# Antibody Fv designs against a heavy-metal-associated domain

The target was a heavy-metal-associated domain-containing protein from a Gemmatimonadales bacterium, possibly a single domain of it.

Target (residues written without a prefix): MRKLTLHITGMTCGHCLHAVNSALVEKPGVRLESLRMGRAVVSYDEQAIEPSAIERMIADAGYPATASPADDGAAEEAV

Starting Fv (heavy chain H: and light chain L:, each numbered sequentially): VH: QVQLQQPGADLVRPGVSVKLSCKASGYTFTSSYFNWVKQRPGQGLEWIGMINDYNGKTRLSQKFKDKATLTVDKSSSTAYMQLSSPTSEDSAVYYCARDDGRSVLLDYWGQGTLVTVSA VL: DIVLTQSPASLTVSLGQRATISCRASKSLKSYYGYSLEWYQQKPGQPPKLLIYRASNLASGIPARFSGSGSRTDFTLTINPVEADDVATYYCQQYHNGIVTFGGGTKLEIK

Here is the predicted structure of the unmutated complex.
Amino acid sequence: MRKLTLHITGMTCGHCLHAVNSALVEKPGVRLESLRMGRAVVSYDEQAIEPSAIERMIADAGYPATASPADDGAAEEAV
Amino acid sequence: QVQLQQPGADLVRPGVSVKLSCKASGYTFTSSYFNWVKQRPGQGLEWIGMINDYNGKTRLSQKFKDKATLTVDKSSSTAYMQLSSPTSEDSAVYYCARDDGRSVLLDYWGQGTLVTVSA
Amino acid sequence: DIVLTQSPASLTVSLGQRATISCRASKSLKSYYGYSLEWYQQKPGQPPKLLIYRASNLASGIPARFSGSGSRTDFTLTINPVEADDVATYYCQQYHNGIVTFGGGTKLEIK
């Protein structure tokens, strides 16, 4: 499993966590690890899904998502 | 292997709505997208929109928002596109295309349905 | 929506020559994981076929004489050497925020 950090816009309330998590549980091989205002970390099986498809799934929940440039939380081994 | 089946042709009277189908088979999971693409004779490709095969969420290009309606029957893995109030400008080949749920790439294309709107 | 402008609209080359097709995006296609820019080949009477994905990756079963390059807004499909089987129309395509757009197409002919 690999980690992906995403910047998410439009997160203003508690509904966001449930909406994003619900969108991701539809797909085996993806799991929400953390969600803070404006930032999500997901684990994914790179053989099952690619980052662009993960971005699309979160956007379908109403929250446009973009993989972040390497900030401190983008370290591949920051578990 | 993913296969997309479309009827080869459909003859349509002006103003009478038509519903095109695209049946997918040969894939092992859901939550991917059916995309619809229009191509008039001798013209380029125009993206119409896409629909998620699991939750039915849709995105339409602005040009087609009032022309096309996308639906899906997830139990049969069949996508539908309804064209409202067809005119001669709607005469085209309509392709469905989809990814395999792993990526956003349009790897799989149907053979297209030739829609002819009689004058 | 991101507009993709292809040039030239048509291109005639001799067998064995290099063909170069351009696609320009109205805004940068750069993302964390690369570029969402695809190239398709379409022969008459057939659906489009994927050639190149994420700007520079060769799709499965596609000959190595096809290649893609470019960055940000300017992308190129190169066919070298051109063979008779390459007579087709070529399209670039992008995906951004749930919206797909295609370039206008480039028709390749052999003289």

All structures and outcomes here were predicted by computer and judged at the binding interface, not measured.

## CDR-H3 and the flanking aromatics

The first design, H:S103G in CDR-H3, made the modelled interaction far weaker than that of the starting baseline. The serine had rested against Glu50, and with glycine the complex could not be placed reliably. Glycine removes the side chain and frees the backbone, so it may have loosened the loop.

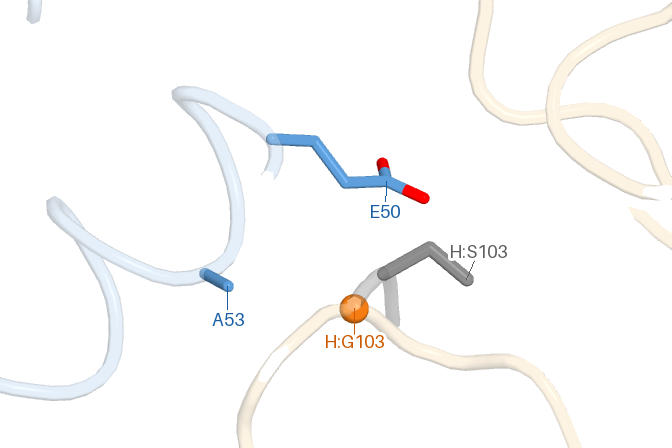
H:S103G near Glu50 and Ala53, with the old side chain gray, the new one orange and target residues blue. Each close-up shows one of several predicted models, with close polar atoms joined by dashes; the discussion ignores those that don't recur across predictions.

Combining H:Y33Q in CDR-H1 with L:Y32L in CDR-L1 weakened the modelled interaction sharply, leaving no dependable binding geometry. H:Tyr33 had lain against Arg56 and hydrogen-bonded to Asp60, while L:Tyr32 had covered Ser68 and Pro69. Neither replacement offers a flat ring, and either loss could have been responsible.

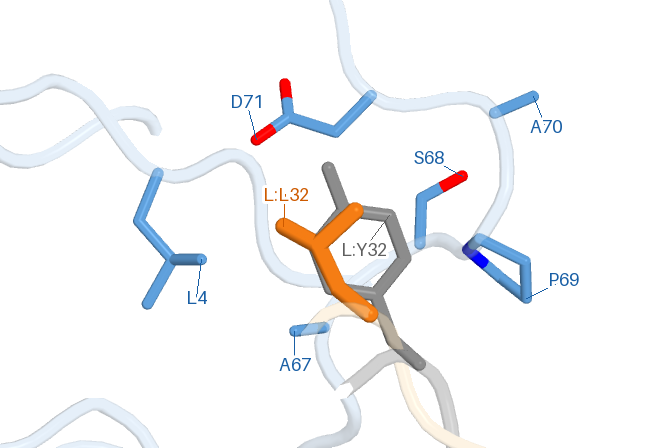
L:Y32L beside Leu4, Ala67, Ser68 and Pro69.

With H:K57R, H:R102K, L:S31R and L:Y32F together, the modelled interaction got stronger. In CDR-H2, H:Arg57 settled against Asp60, which the lysine had only grazed. H:Lys102 kept the arginine's packing on Ala48 and its main-chain hydrogen bond with Glu50, and L:Arg31 just reached Glu55. L:Phe32 added Leu4, Pro51 and Ala67 to the tyrosine's contacts, a nonpolar patch that plausibly suits a ring without a hydroxyl. Nearby, H:Tyr33 gained packing on Asp60 and H:Asn55 a hydrogen bond to Glu26. No substitution could be credited alone, and all four entered the baseline.

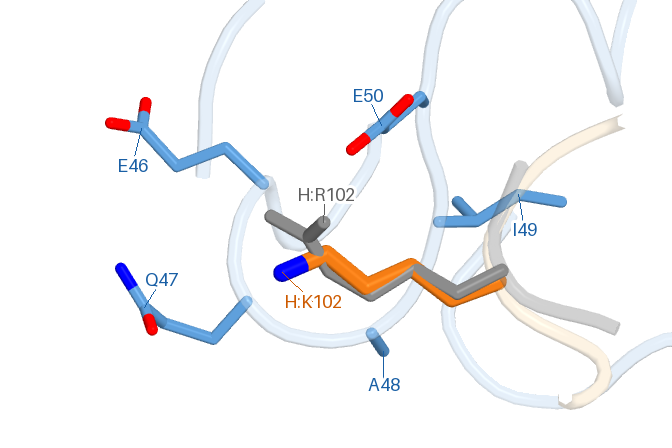
H:R102K alongside the target stretch from Glu46 to Glu50.

The next design carried H:S31Y, H:D99E, H:K102Y and L:Y33P, and its modelled interaction was weaker. H:Tyr31 spread over Glu26, Lys27 and Met57, H:Tyr102 made wider contact from Glu46 to Glu50, and H:Glu99 preserved the salt bridge to Arg56. However, L:Pro33 touched only Pro51, giving up the tyrosine's hold on Ser52 and Glu55, and L:Phe32 left Ala67. These light-chain losses may have outweighed the gains.

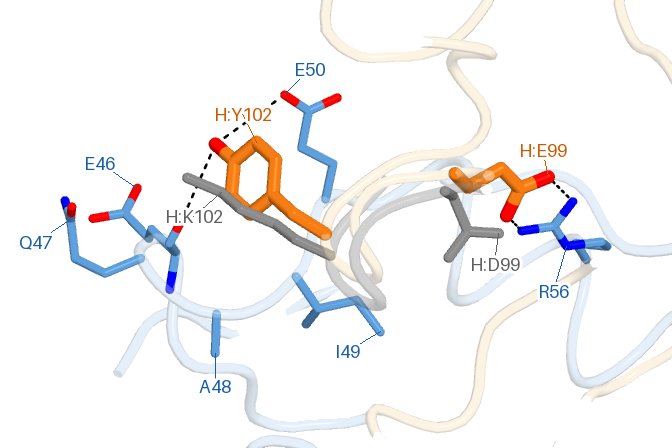
H:K102Y and H:D99E with Glu46 to Glu50 and Arg56.

On its own, H:S103D also gave a weaker modelled interaction. In this baseline, the serine's backbone hydrogen-bonded to Arg56. Aspartate lost that bond and brought its negative charge close to Glu50, where repulsion was a likely cost.

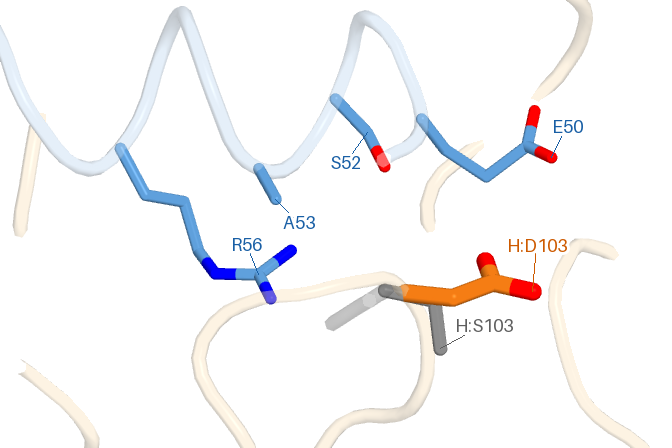
H:S103D among Glu50, Ser52, Ala53 and Arg56.

A much weaker modelled interaction followed from H:Y33F, H:Y54T, H:R57V and H:K102T, with no trustworthy pose. The set removed the H:Tyr33 hydroxyl that bonded to Asp60, the H:Tyr54 ring on Glu26, and the long basic side chains beside Asp60 and Ala48. Their separate costs could not be distinguished.

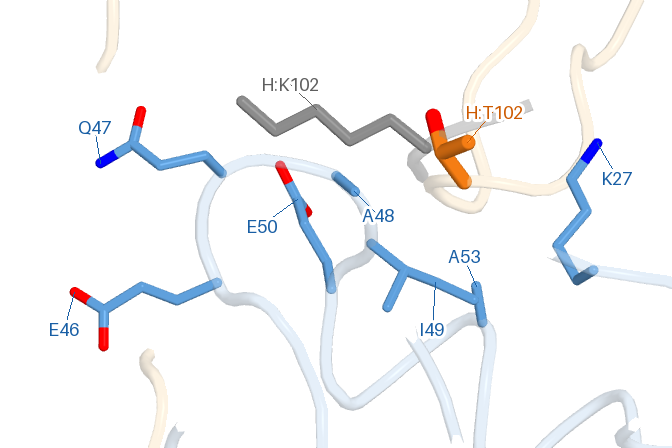
H:K102T with Lys27, Glu46 to Glu50 and Ala53.

Pairing H:S103G with the reversion L:F32Y left the modelled interaction weaker. Glycine only brushed the target and lacked the serine's backbone bond to Arg56, while the restored tyrosine lost Pro51. A backbone bond to Lys27 also moved from H:Gly101 to H:Asp100, suggesting a shift in CDR-H3. The result agreed with the earlier glycine design, so it did not isolate the cost of the tyrosine.

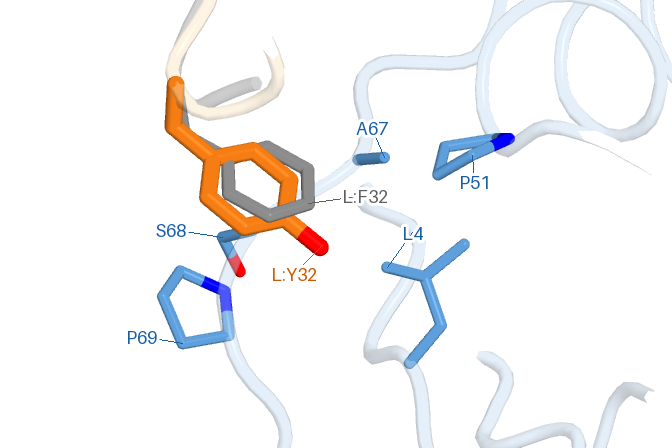
L:F32Y against Leu4, Pro51 and Ala67 to Pro69.

When H:S31R, H:Y33V, H:V104A and L:Y33H were combined, the modelled interaction weakened greatly and the pose became uncertain. The design placed arginine where serine had skimmed Glu26 and Lys27. It also shrank the side chains of H:Tyr33, H:Val104 and L:Tyr33, which together had covered the target helix from Pro51 to Asp60. Thinning that cover was a plausible cause.

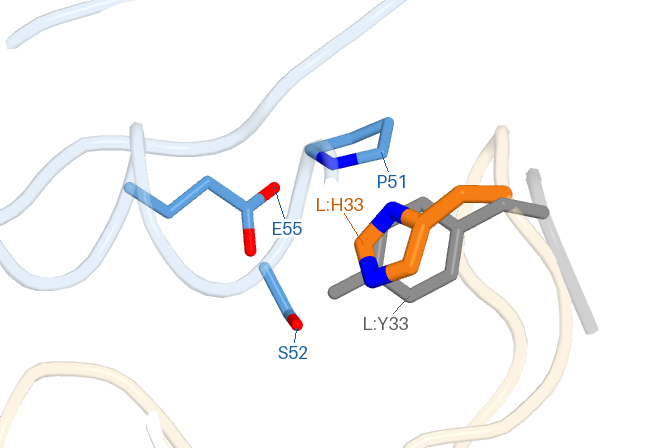
L:Y33H beside Pro51, Ser52 and Glu55.

## CDR-L2 and CDR-H2

L:R54K in CDR-L2 left the modelled interaction about the same. Lysine kept the salt bridge to Glu50 and also packed against it, suggesting that either positive side chain could serve. Elsewhere, H:Tyr54 lost contact with Glu26, H:Gly101 with Lys27 and L:Phe32 with Pro51. The baseline retained arginine.

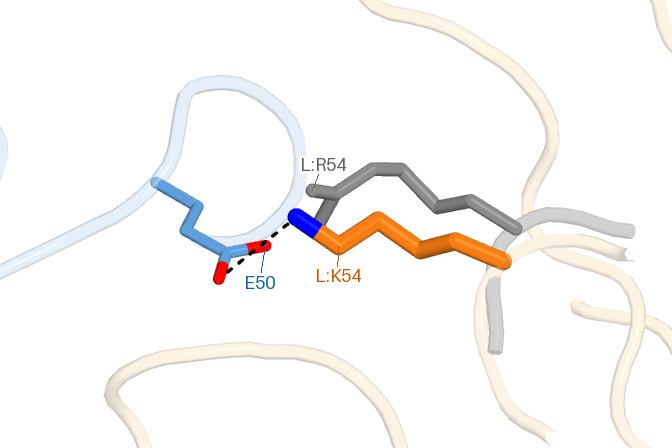
L:R54K next to Glu50.

The modelled interaction became far weaker with H:R59Y and H:D99T, and no convincing pose emerged. H:Arg59 had no persistent target contact at this stage, whereas H:Asp99 formed a salt bridge with Arg56. Neutral threonine cannot replace that charge pair, which made it the more obvious suspect, although it was not tested separately.

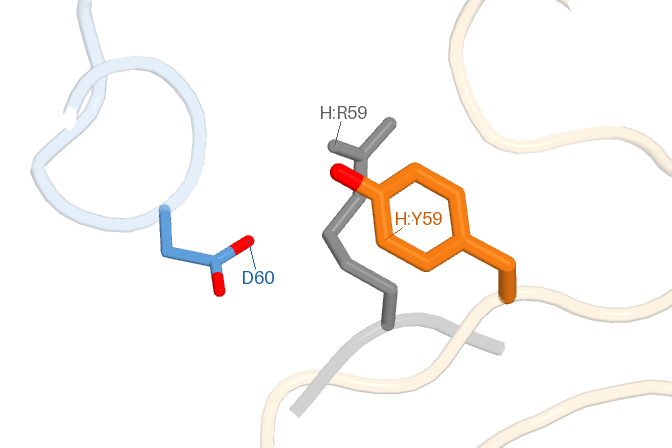
H:R59Y near Asp60.

The single substitution H:N52D in CDR-H2 weakened the modelled interaction drastically and left the docking unresolved. The asparagine had made no stable target contact, so lost contacts did not explain this. The new charge may have disturbed the loop or been repelled by nearby Glu26.

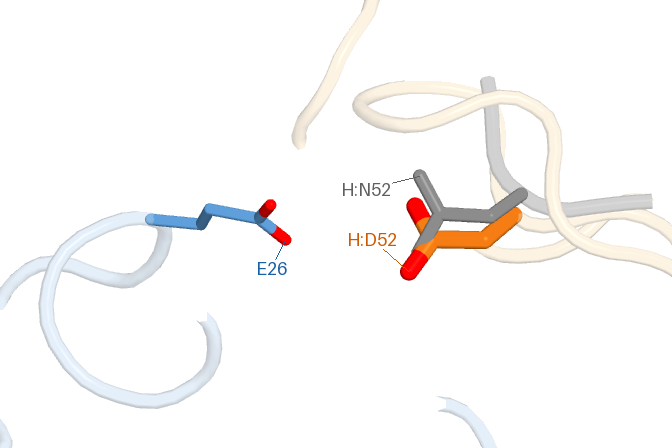
H:N52D laid onto the earlier design's pose, with Glu26.

## CDR-H1 and the light-chain loops

H:S31Y together with L:H96N strengthened the modelled interaction. Where serine had hardly reached Glu26 and Lys27, tyrosine packed on both and on Met57, and hydrogen-bonded to Glu26. Neither histidine nor asparagine at L:96, in CDR-L3, held a lasting contact. The contacts pointed toward the larger aromatic, though an indirect effect of L:Asn96 remained possible. Both were carried into the baseline.

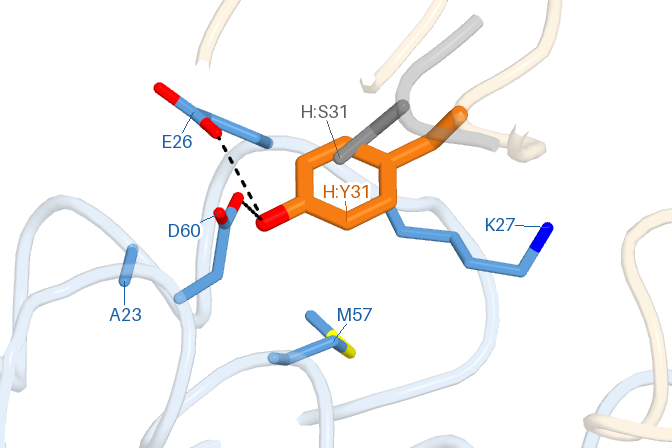
H:S31Y with Ala23, Glu26, Lys27, Met57 and Asp60.

Introducing L:S36T in CDR-L1 made no appreciable difference to the modelled interaction. Neither residue engaged the target consistently, so the added methyl group apparently had little to act on. Serine stayed in the baseline.

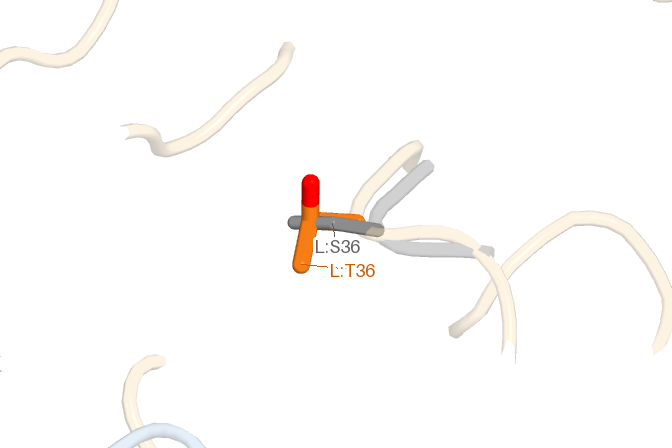
L:S36T, with no target residue close enough to be drawn.

With L:Y95N in CDR-L3, the modelled interaction grew stronger. Tyrosine had packed on Arg56, which asparagine scarcely touched, and the gains appeared elsewhere. H:Arg59 formed a salt bridge with Asp60, while L:Asn97 packed on Ala59 and hydrogen-bonded to the Ala65 backbone. In exchange, H:Tyr33 lost its packing on Asp60, H:Gly101 its bond to Lys27 and H:Lys102 its contact with Ile49. Removing the bulky ring may have let the Fv settle differently against the helix. This design became the baseline.

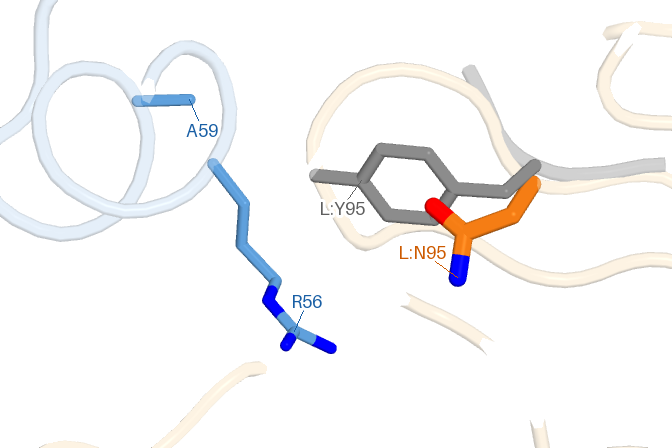
L:Y95N near Arg56 and Ala59.

## Around Arg56 and Asp60

Making H:R59E and H:D99E together produced a far weaker modelled interaction. H:Arg59 had packed on Ala59 and paired with Asp60; glutamate did neither, and carried the same charge as its would-be partner. H:Glu99 still bridged to Arg56, but H:Ser103 lost its backbone bond to that residue. New heavy-chain contacts with Lys27 and Gln47 did not compensate.

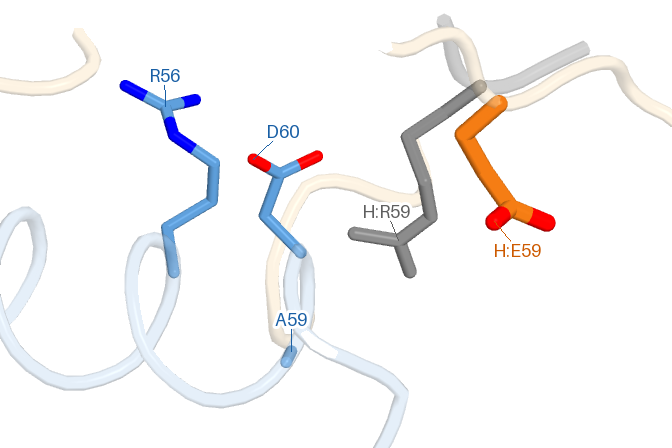
H:R59E facing Arg56, Ala59 and Asp60.

The design with H:R57N, H:K102R, H:V104A and L:N95Y had a much weaker modelled interaction. H:Asn57 lost the arginine's contact with Ala61, and H:Arg102 exchanged a bond to the Gln47 backbone for a salt bridge with Glu50. H:Ala104 moved from Ser52 to Ala53 and gained a backbone bond to Arg56, while L:Tyr95 packed on Arg56 and bonded to Asp60. Meanwhile Arg56 lost H:Tyr33, H:Asp99 and H:Ser103 as partners, which probably mattered more than the new contacts.

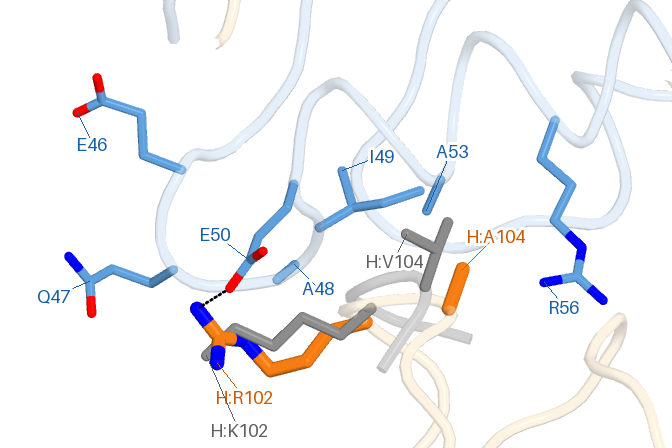
H:K102R and H:V104A with Glu46 to Glu50, Ala53 and Arg56.

Combining H:D99E with L:R31N also weakened the modelled interaction severely. L:Arg31 had by now formed a salt bridge with Glu55, which the shorter, neutral asparagine could not maintain. H:Glu99 again paired with Arg56, and H:Ser103 again lost its bond there. The longer acid may have disturbed the fit, but it was never tested alone.

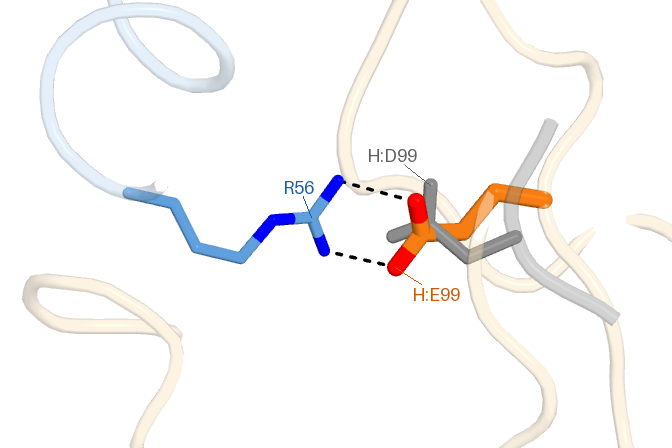
H:D99E beside Arg56.

H:V104G in CDR-H3 made the modelled interaction weaker. Valine had packed on Ser52 and Arg56, whereas glycine only skimmed Arg56. H:Met50 and H:Ser103 lost their contacts with Arg56 too, suggesting that the branched side chain both filled space and steadied its neighbours.

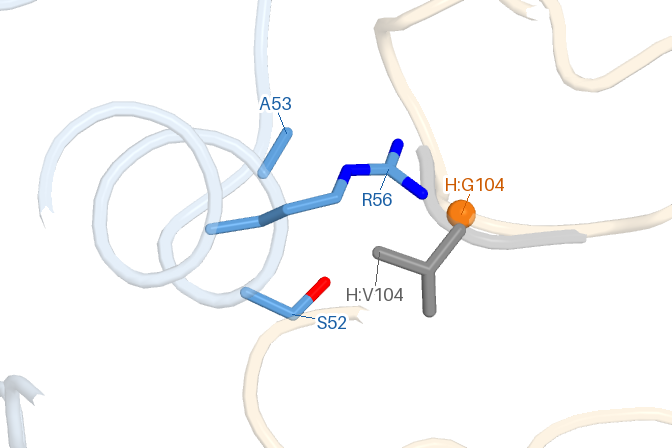
H:V104G near Ser52, Ala53 and Arg56.

## The overall best design

The best design was the baseline established by L:Y95N. It carried H:S31Y, H:K57R, H:R102K, L:S31R, L:Y32F, L:Y95N and L:H96N. Its modelled interaction was far stronger than that of the starting Fv, and its interface was predicted with confidence.

Final Fv: VH: QVQLQQPGADLVRPGVSVKLSCKASGYTFTYSYFNWVKQRPGQGLEWIGMINDYNGRTRLSQKFKDKATLTVDKSSSTAYMQLSSPTSEDSAVYYCARDDGKSVLLDYWGQGTLVTVSA VL: DIVLTQSPASLTVSLGQRATISCRASKSLKRFYGYSLEWYQQKPGQPPKLLIYRASNLASGIPARFSGSGSRTDFTLTINPVEADDVATYYCQQNNNGIVTFGGGTKLEIK

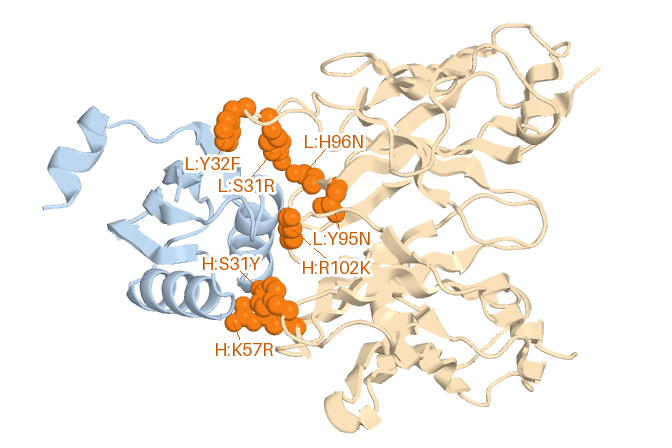
The final complex, with the target pale blue, the binder pale orange and side chains that differ from the start as orange spheres.

## What the target wants from a binder

The predictions favored a close fit around Arg56, with aspartate at H:99 for the salt bridge, H:Tyr33 and H:Met50 for packing, serine at H:103 and branched valine at H:104. They also favored positive partners for the surrounding acids: H:Arg59 for Asp60, L:Arg31 for Glu55, and arginine or lysine at L:54 for Glu50. H:Lys102 held the Gln47 to Glu50 loop largely through main-chain atoms.

Aromatics covered the flanks in the favored models. H:Tyr31 and H:Tyr54 lay on Glu26, L:Phe32 on the nonpolar patch of Leu4, Pro51, Ala67 and Pro69, and L:Tyr33 on Pro51, Ser52 and Glu55. Much of the support for these rings and charges came from combined substitutions. At L:95, the smaller asparagine was preferred to tyrosine in a direct comparison.

The clearest things to avoid, according to the predictions, were glycine at H:103 or H:104 and aspartate at H:52 or H:103. Every design that replaced H:Tyr33, L:Tyr33, H:Arg59 or H:Asp99 also had a weaker modelled interaction, though always with other substitutions present.